Designing a minibinder against a Spirurina SPOC domain

How can a small protein grip a surface that mixes exposed backbone, hydrophobic side chains and charges? It must bury the oily parts while replacing the hydrogen bonds that polar groups lose when water leaves. Our target is a SPOC domain-containing protein from Spirurina, and our binder has 67 residues, with two strands followed by two helices. Nothing here is measured: all structures and outcomes are computed predictions.

Target sequence: MHRVSGNTEMVKHSLIQFETMSGGLPVIRINQRMRMETNQLETVRSKMNDERSYVALVCLACGKDKDDIRHQSEVLKERFVDYLISKVAAGICNLGNERHPVPDSIVHVFPPCSFASEFLRLNASDLLDTIQQQAINYLFIVITATN

Starting binder: RRRFLSFRQRIELRSPDSGGYSSLLFYFYFVGSLPASVFRDLRDFARRGGAEDFLRALAAARRFRFR

Computed backbone of the complex, before any changes:
């Protein structure tokens, strides 16, 4: 693991990297997996004890109308959720640039799992209640600073 | 101070078993703590992108309780 300076700007850097461009969207390419085993999860959880060291997001299917959203939610389940669950893993990628080979942050893409629901219970319980009541497919994203 | 921000972003997930990537456009929703400076940056980003639906979702999200 490499050192990362500027922890105070980690959240800001993560959000800027999500900025969209006119005519196209940047793509977050998840190219690695992290097994969801106790040691790996505790490393992520330890970063989440400091508000300035992480950003958490929930991802839901996007669509132009109700039927499209239903179809896209099925794709989300089949291609993302079921895949990650079958591997007992979160998807990961590093957010850095080639001029600085030390990564600034790590994106973790979790399927629905206890790690995700425990966080949502404490931090977004109304959203979690809706997700569970309506059986909504989702991903839980945590972006952590590399220290 | 509890804010529910959303935006659209594409994720590609590598699936070595299939030899390719799965790609989908998602709504992203911030959960947990979000410093005020980050909230302002997201709002400015949404305005630059012309995302009136994003701004409406932001205003509606302020009515949700996150905890």
């Amino acid at each position: 693991m490499h050192r990362v300076s500027g922890n105070t700007e980690m959240v800001k850097h993560s959000l800027i990297q999500f900025e969209t461009m006119s005519g196209g969207l940047p793509v977050i390419r998840i190219n690695q997996r992290m097994r969801m085993e106790t040691n790996q999860l505790e490393t992520v959880r330890s970063k989440m004890n400091d508000e300035r060291s992480y950003v958490a997001l929930v991802c839901l299917a996007c669509g132009k109308d109700k039927d499209d959203i239903r179809h896209q939610s099925e794709v989300l389940k089949e291609r993302f959720v079921d895949y990650l669950i079958s591997k007992v893993a979160a998807g990961i990628c590093n957010l850095g640039n080639e001029r600085h080979p030390v990564p600034d942050s790590i994106v973790h893409v979790f399927p629905p799992c206890s790690f995700a629901s425990e966080f949502l219970r404490l931090n977004a319980s109304d959203l979690l209640d809706t997700i569970q009541q309506q059986a909504i497919n989702y991903l839980f994203i945590v972006i952590t600073a590399t220290n | 101070r509890r804010r529910f921000l959303s935006f659209r972003q594409r994720i590609e997930l590598r699936s070595p078993d299939s030899g390719g990537y799965s790609s989908l456009l998602f709504y992203f929703y911030f959960v947990g703590s979000l410093p005020a400076s980050v909230f302002r940056d997201l709002r400015d980003f949404a305005r630059r992108g012309g995302a009136e639906d994003f701004l409406r979702a932001l205003a509606a999200a302020r009515r949700f309780r996150f905890r």

Each mutant is built on, and compared with, the template, meaning the best design so far. Substitutions are always in the binder.

Q: Q9, in the first strand, hydrogen-bonds to the backbone of target P26 and touches target I28. F39 and L55, one in each helix, have no steady contacts. What follows from Q9→A, F39→W and L55→Y?

A: Predicted binding is improved, and this mutant becomes the template. The pose shifts. A9 rests on target P26, and W39 on target D126 and L127. Y55 lies against target L60, I69 and I136, hydrogen-bonding to target S73 and the N137 backbone. The larger aromatics probably help engage the helices, though no substitution can be credited alone.

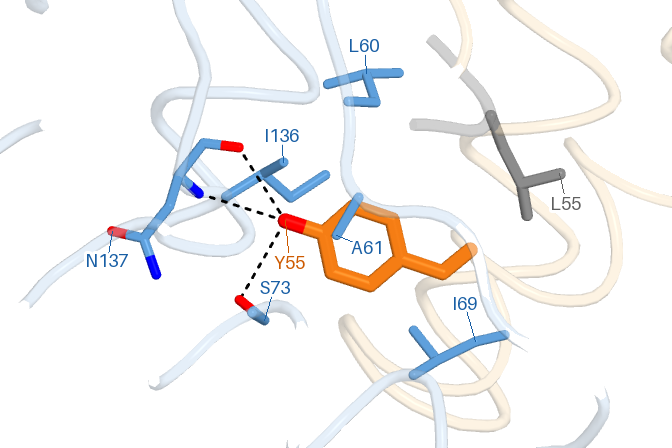
L55→Y near target L60, I69, S73 and N137, with the old binder overlaid on the new pose; the old side chain is gray, the new orange and the target blue. In every panel, a dashed line is a polar contact in that particular model; a bond that most other predictions lack is treated as absent in the text.

Q: Y27, in the second strand, pairs its backbone with target L60 and touches target C62. What does Y27→V do?

A: Predicted binding is unchanged, and the template stays. Valine keeps both contacts, suggesting that the ring is dispensable.

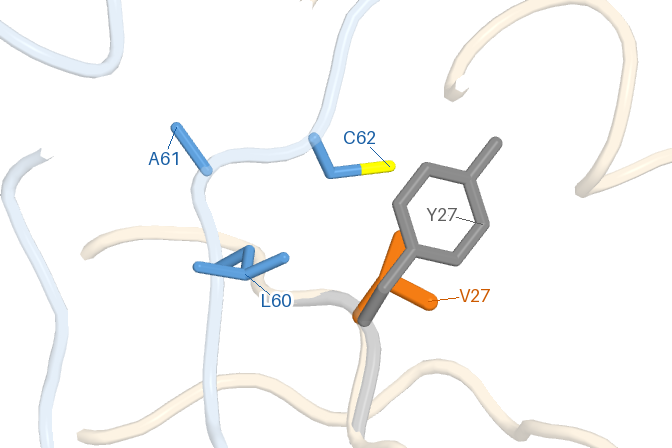
Y27→V beside target L60, A61 and C62.

Q: Loop residue G32 makes a backbone hydrogen bond to target H2, while L58 in the second helix touches target L60. How do G32→A and L58→F fare?

A: The pair is predicted to be tolerated, but is not kept. A32 meets target V4 instead, and F58 has no steady partner. Neither original contact seems essential.

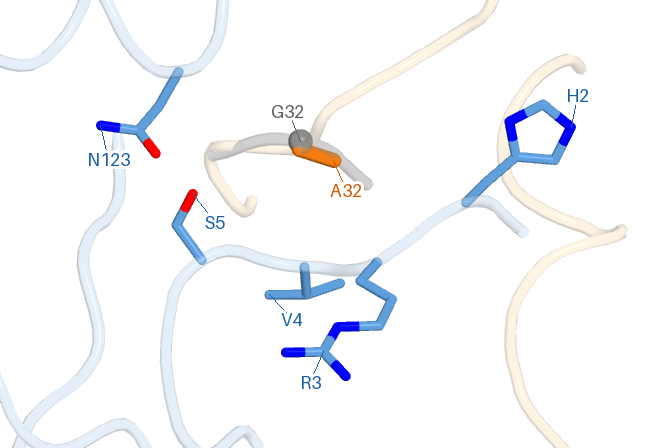
G32→A near target H2, V4 and N123.

Q: R43, in the first helix, leans on target T130. What about R43→N?

A: The mutant ranks about level, so the template stands. The shorter asparagine loses the contact, and binder Y55 loses its hydrogen bond to target S73. Both apparently matter little here.

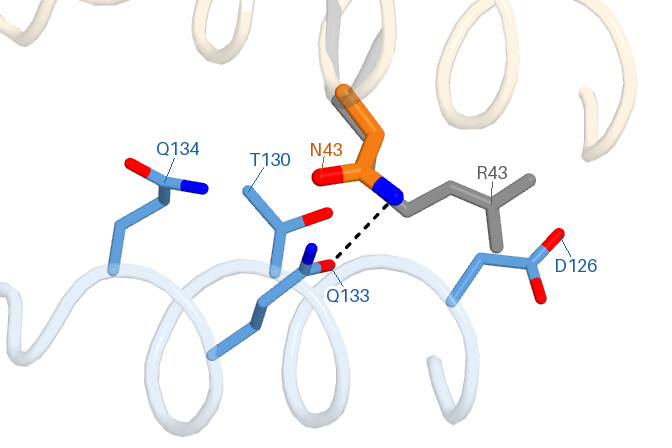
R43→N near target D126 and T130.

Q: R1 has no steady contact, strand residue Y29 pairs with target V58 and touches target L60, and loop residue L34 grazes target H2. What comes of R1→Y, Y29→F and L34→I?

A: Predicted affinity holds steady, and none is adopted. Each new residue behaves like the old one, so the hydroxyl of Y29 appears unnecessary.

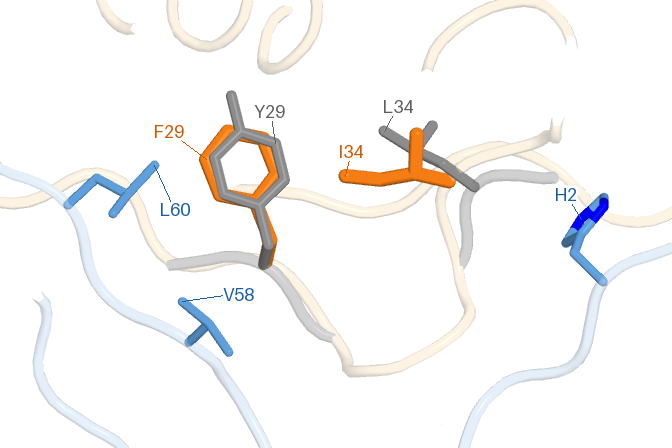
Y29→F and L34→I with target H2, V58 and L60.

Q: In the second strand, S23 brushes target F80, and L25 contacts the target's own L25 and C62. Helix residue E52 forms a salt bridge with target R70. What of S23→T, L25→H and E52→D?

A: The mutant is predicted to bind more weakly and is dropped. T23 still brushes target F80, and D52 bridges to both target K66 and R70, but H25 only skims the leucine's partners. Polar histidine may suit that hydrophobic patch poorly, though it is not tested alone.

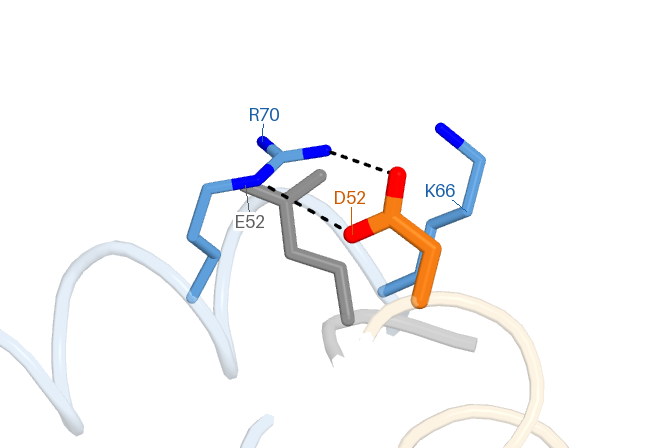
E52→D with target K66 and R70.

Q: A46, in the first helix, lightly touches target Q134, and L58 contacts target L60. What happens with A46→L and L58→A?

A: Predicted binding is unchanged, leaving the template in place. The pose shifts, and neither new residue holds a contact. Position 58 has now accepted both larger and smaller side chains, suggesting a minor role.

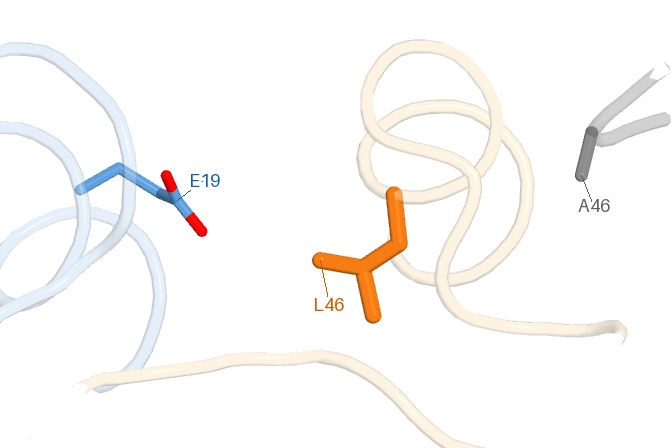
A46→L with target E19, the old binder overlaid on the new pose.

Q: G32 bonds to target H2, and R40 in the first helix grazes target D126. How does G32→A do alongside R40→K?

A: The ranking hardly moves, and neither is retained. A32 again finds target V4, while K40 keeps its charge but has no steady partner. The arginine's glancing contact seems to add little.

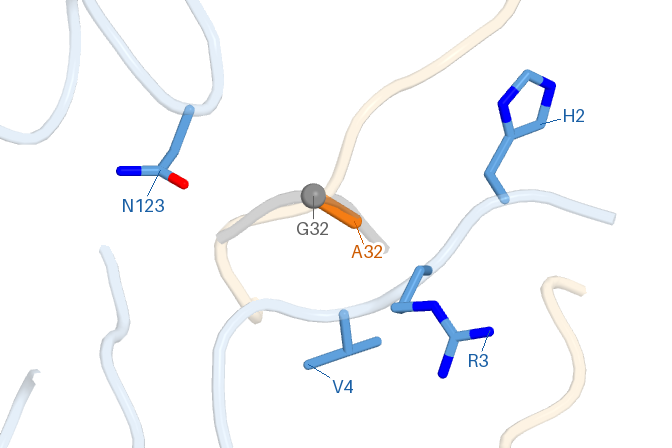
G32→A near target H2, R3, V4 and N123.

Q: Binder L25 touches target L25 and C62, R47 in the first helix brushes target Q134, and L58 meets target L60. What results from L25→V, R47→Y and L58→F?

A: The set is predicted to be tolerated, and the template remains. Y47 and F58 make no lasting contacts. V25 keeps both partners, as histidine hardly did, consistent with a preference for aliphatic side chains.

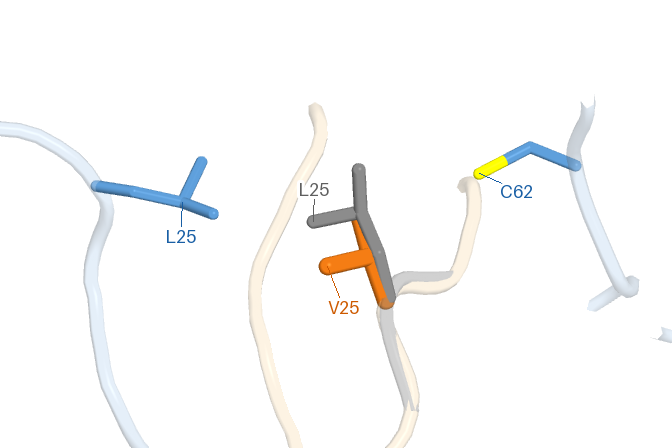
Binder L25→V against target L25 and C62.

Q: L34 and R40 skim target H2 and D126, respectively. What do L34→G and R40→E bring?

A: No change in affinity is expected, and they are set aside. Both light contacts vanish. Since even charge reversal passes, these positions probably lie at the margin of the interface.

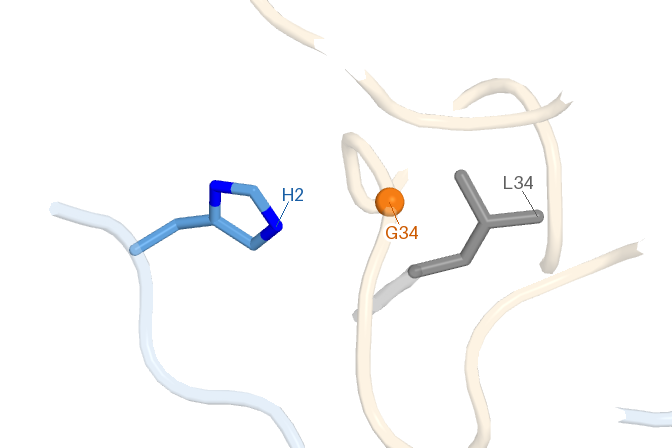
L34→G beside target H2.

Q: G32 still has its backbone hydrogen bond to target H2. What is the effect of G32→N?

A: This substitution is expected to enhance affinity and enters the template. N32 lies against target N123, while binder F30 and V31 lose contacts with target V4 and S5. Alanine also gave up target H2, without benefit, so the gain may come from the polar amide settling beside target N123.

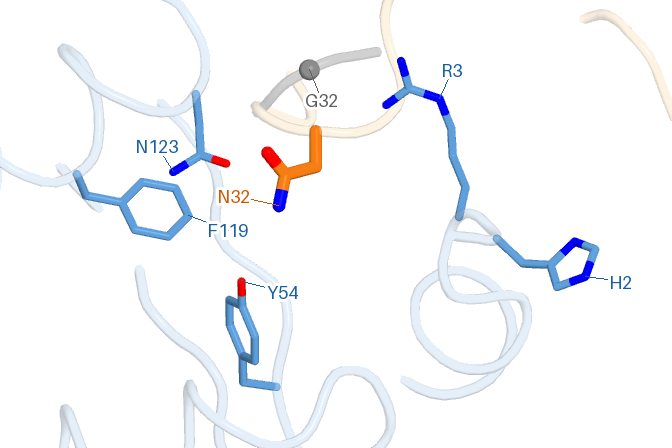
G32→N among target H2, Y54, F119 and N123.

Q: Loop residue S18 grazes target R79. In this template, R43 touches target D129 and forms a salt bridge with target D126. How do S18→E and R43→N fare?

A: Predicted binding is reduced, and both are discarded. E18 meets target Y83, and N43 hydrogen-bonds to target T130 but cannot replace the charge pairing. R43→N was tolerated when no salt bridge was at stake, so context may explain the difference, although E18 could also be responsible.

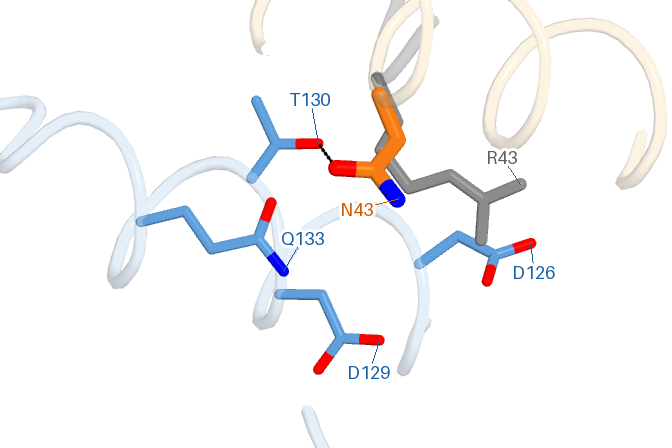
R43→N near target D126, D129 and T130.

Q: E52 now forms salt bridges with target K66 and R70. What does E52→D do by itself?

A: It ranks about even and is not carried forward. The shorter acid keeps only the bridge to target R70, which apparently suffices. This points toward S23→T or L25→H as the cause of the earlier decline, though the template has since changed.

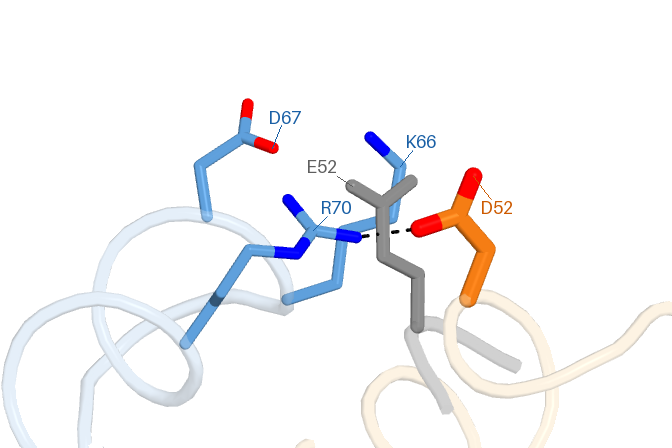
E52→D near target K66, D67 and R70.

Q: I11 and F26, on neighboring strands, both touch target F80, and F26 also contacts target C59, L76 and L139. What follows from I11→H and F26→Q?

A: The mutant ranks far lower and is dropped. The model cannot place it reliably, so its contacts are unknown. Burying polar groups in this hydrophobic patch is probably costly, but the two effects cannot be separated.

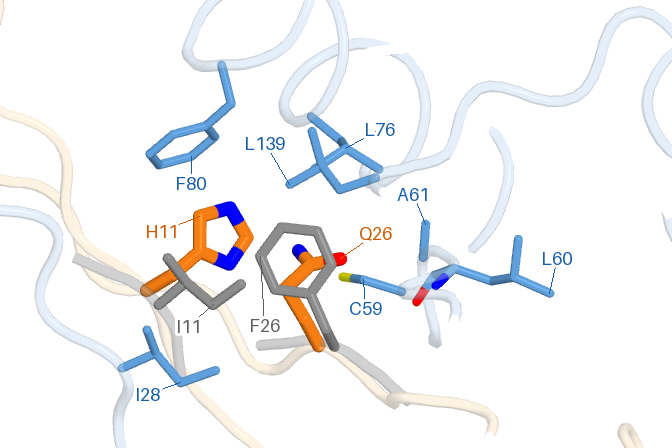
I11→H and F26→Q with target I28, C59, L76, F80 and L139.

Q: I11 contacts target F80, and F30, ending the second strand, lies against target V11, V55 and L57. What about I11→L with F30→D?

A: The pair is predicted to be advantageous and joins the template. L11 reaches target I28 and I30 as well as F80, while D30 only brushes the ring's former partners. Leucine may fill the hydrophobic patch better, but neither substitution is isolated, and the contacts show no clear benefit from aspartate.

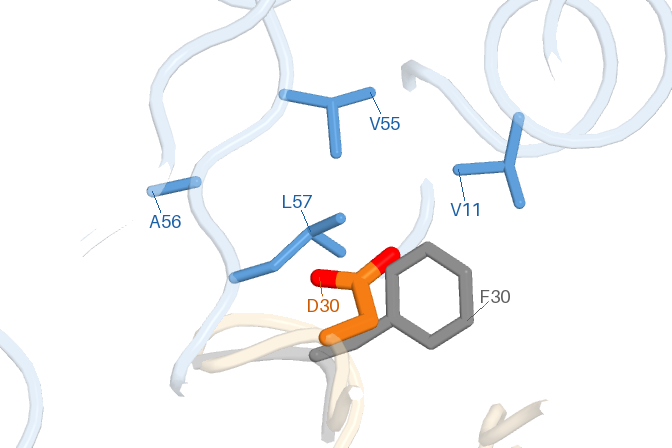
F30→D near target V11, V55, A56 and L57.

Q: R8, in the first strand, lightly touches target P26, and loop residue S33 has no steady partner. What comes of R8→Y and S33→Y?

A: Predicted binding is sharply reduced, and the template is retained. No trustworthy placement emerges. The rings might disturb the fold or the docking, but the sparse original contacts do not explain the loss.

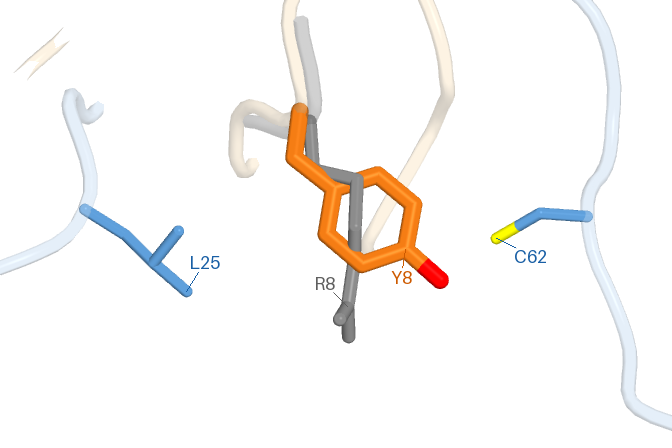
R8→Y near target L25 and C62.

The best design carries Q9→A, I11→L, F30→D, G32→N, F39→W and L55→Y. It ranks far above the start, and its interface is predicted with confidence.

Final binder: RRRFLSFRARLELRSPDSGGYSSLLFYFYDVNSLPASVWRDLRDFARRGGAEDFYRALAAARRFRFR

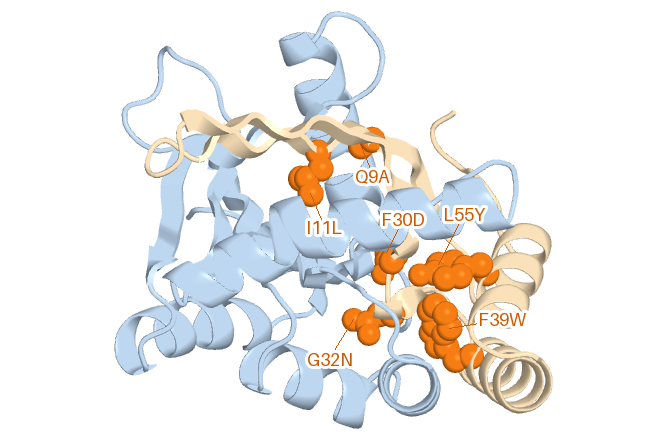
The final complex, with the target pale blue, the binder pale orange and side chains that differ from the start as orange spheres.

What, then, does this target want? The predictions favor backbone pairing along two strand edges: binder R10 and E12 with target P26, I28 and I30, and binder Y27, Y29 and V31 with target L60, V58 and A56. Between these edges they favor hydrophobic side chains, with binder L11, L13 and F26 around target F80, and binder F28 against target L57 and I141. An aliphatic residue appears to suit binder position 25, while 27 needs no ring.

Farther out, the favored design sets W39 against target L127, Y55 against target I69 and I136, and asparagine at loop position 32, although its contact with target N123 does not persist. Complementary charges line the rim: binder E12 with target R29, D17 with target R33 and K87, and R43 with target D126 and D129. Binder positions 34, 40 and 58 look permissive. The predictions argue against polar residues at 11 and 26 together and tyrosines at 8 and 33 together, and, less firmly, against histidine at 25 or removing the charge at 43 once it has an acidic partner.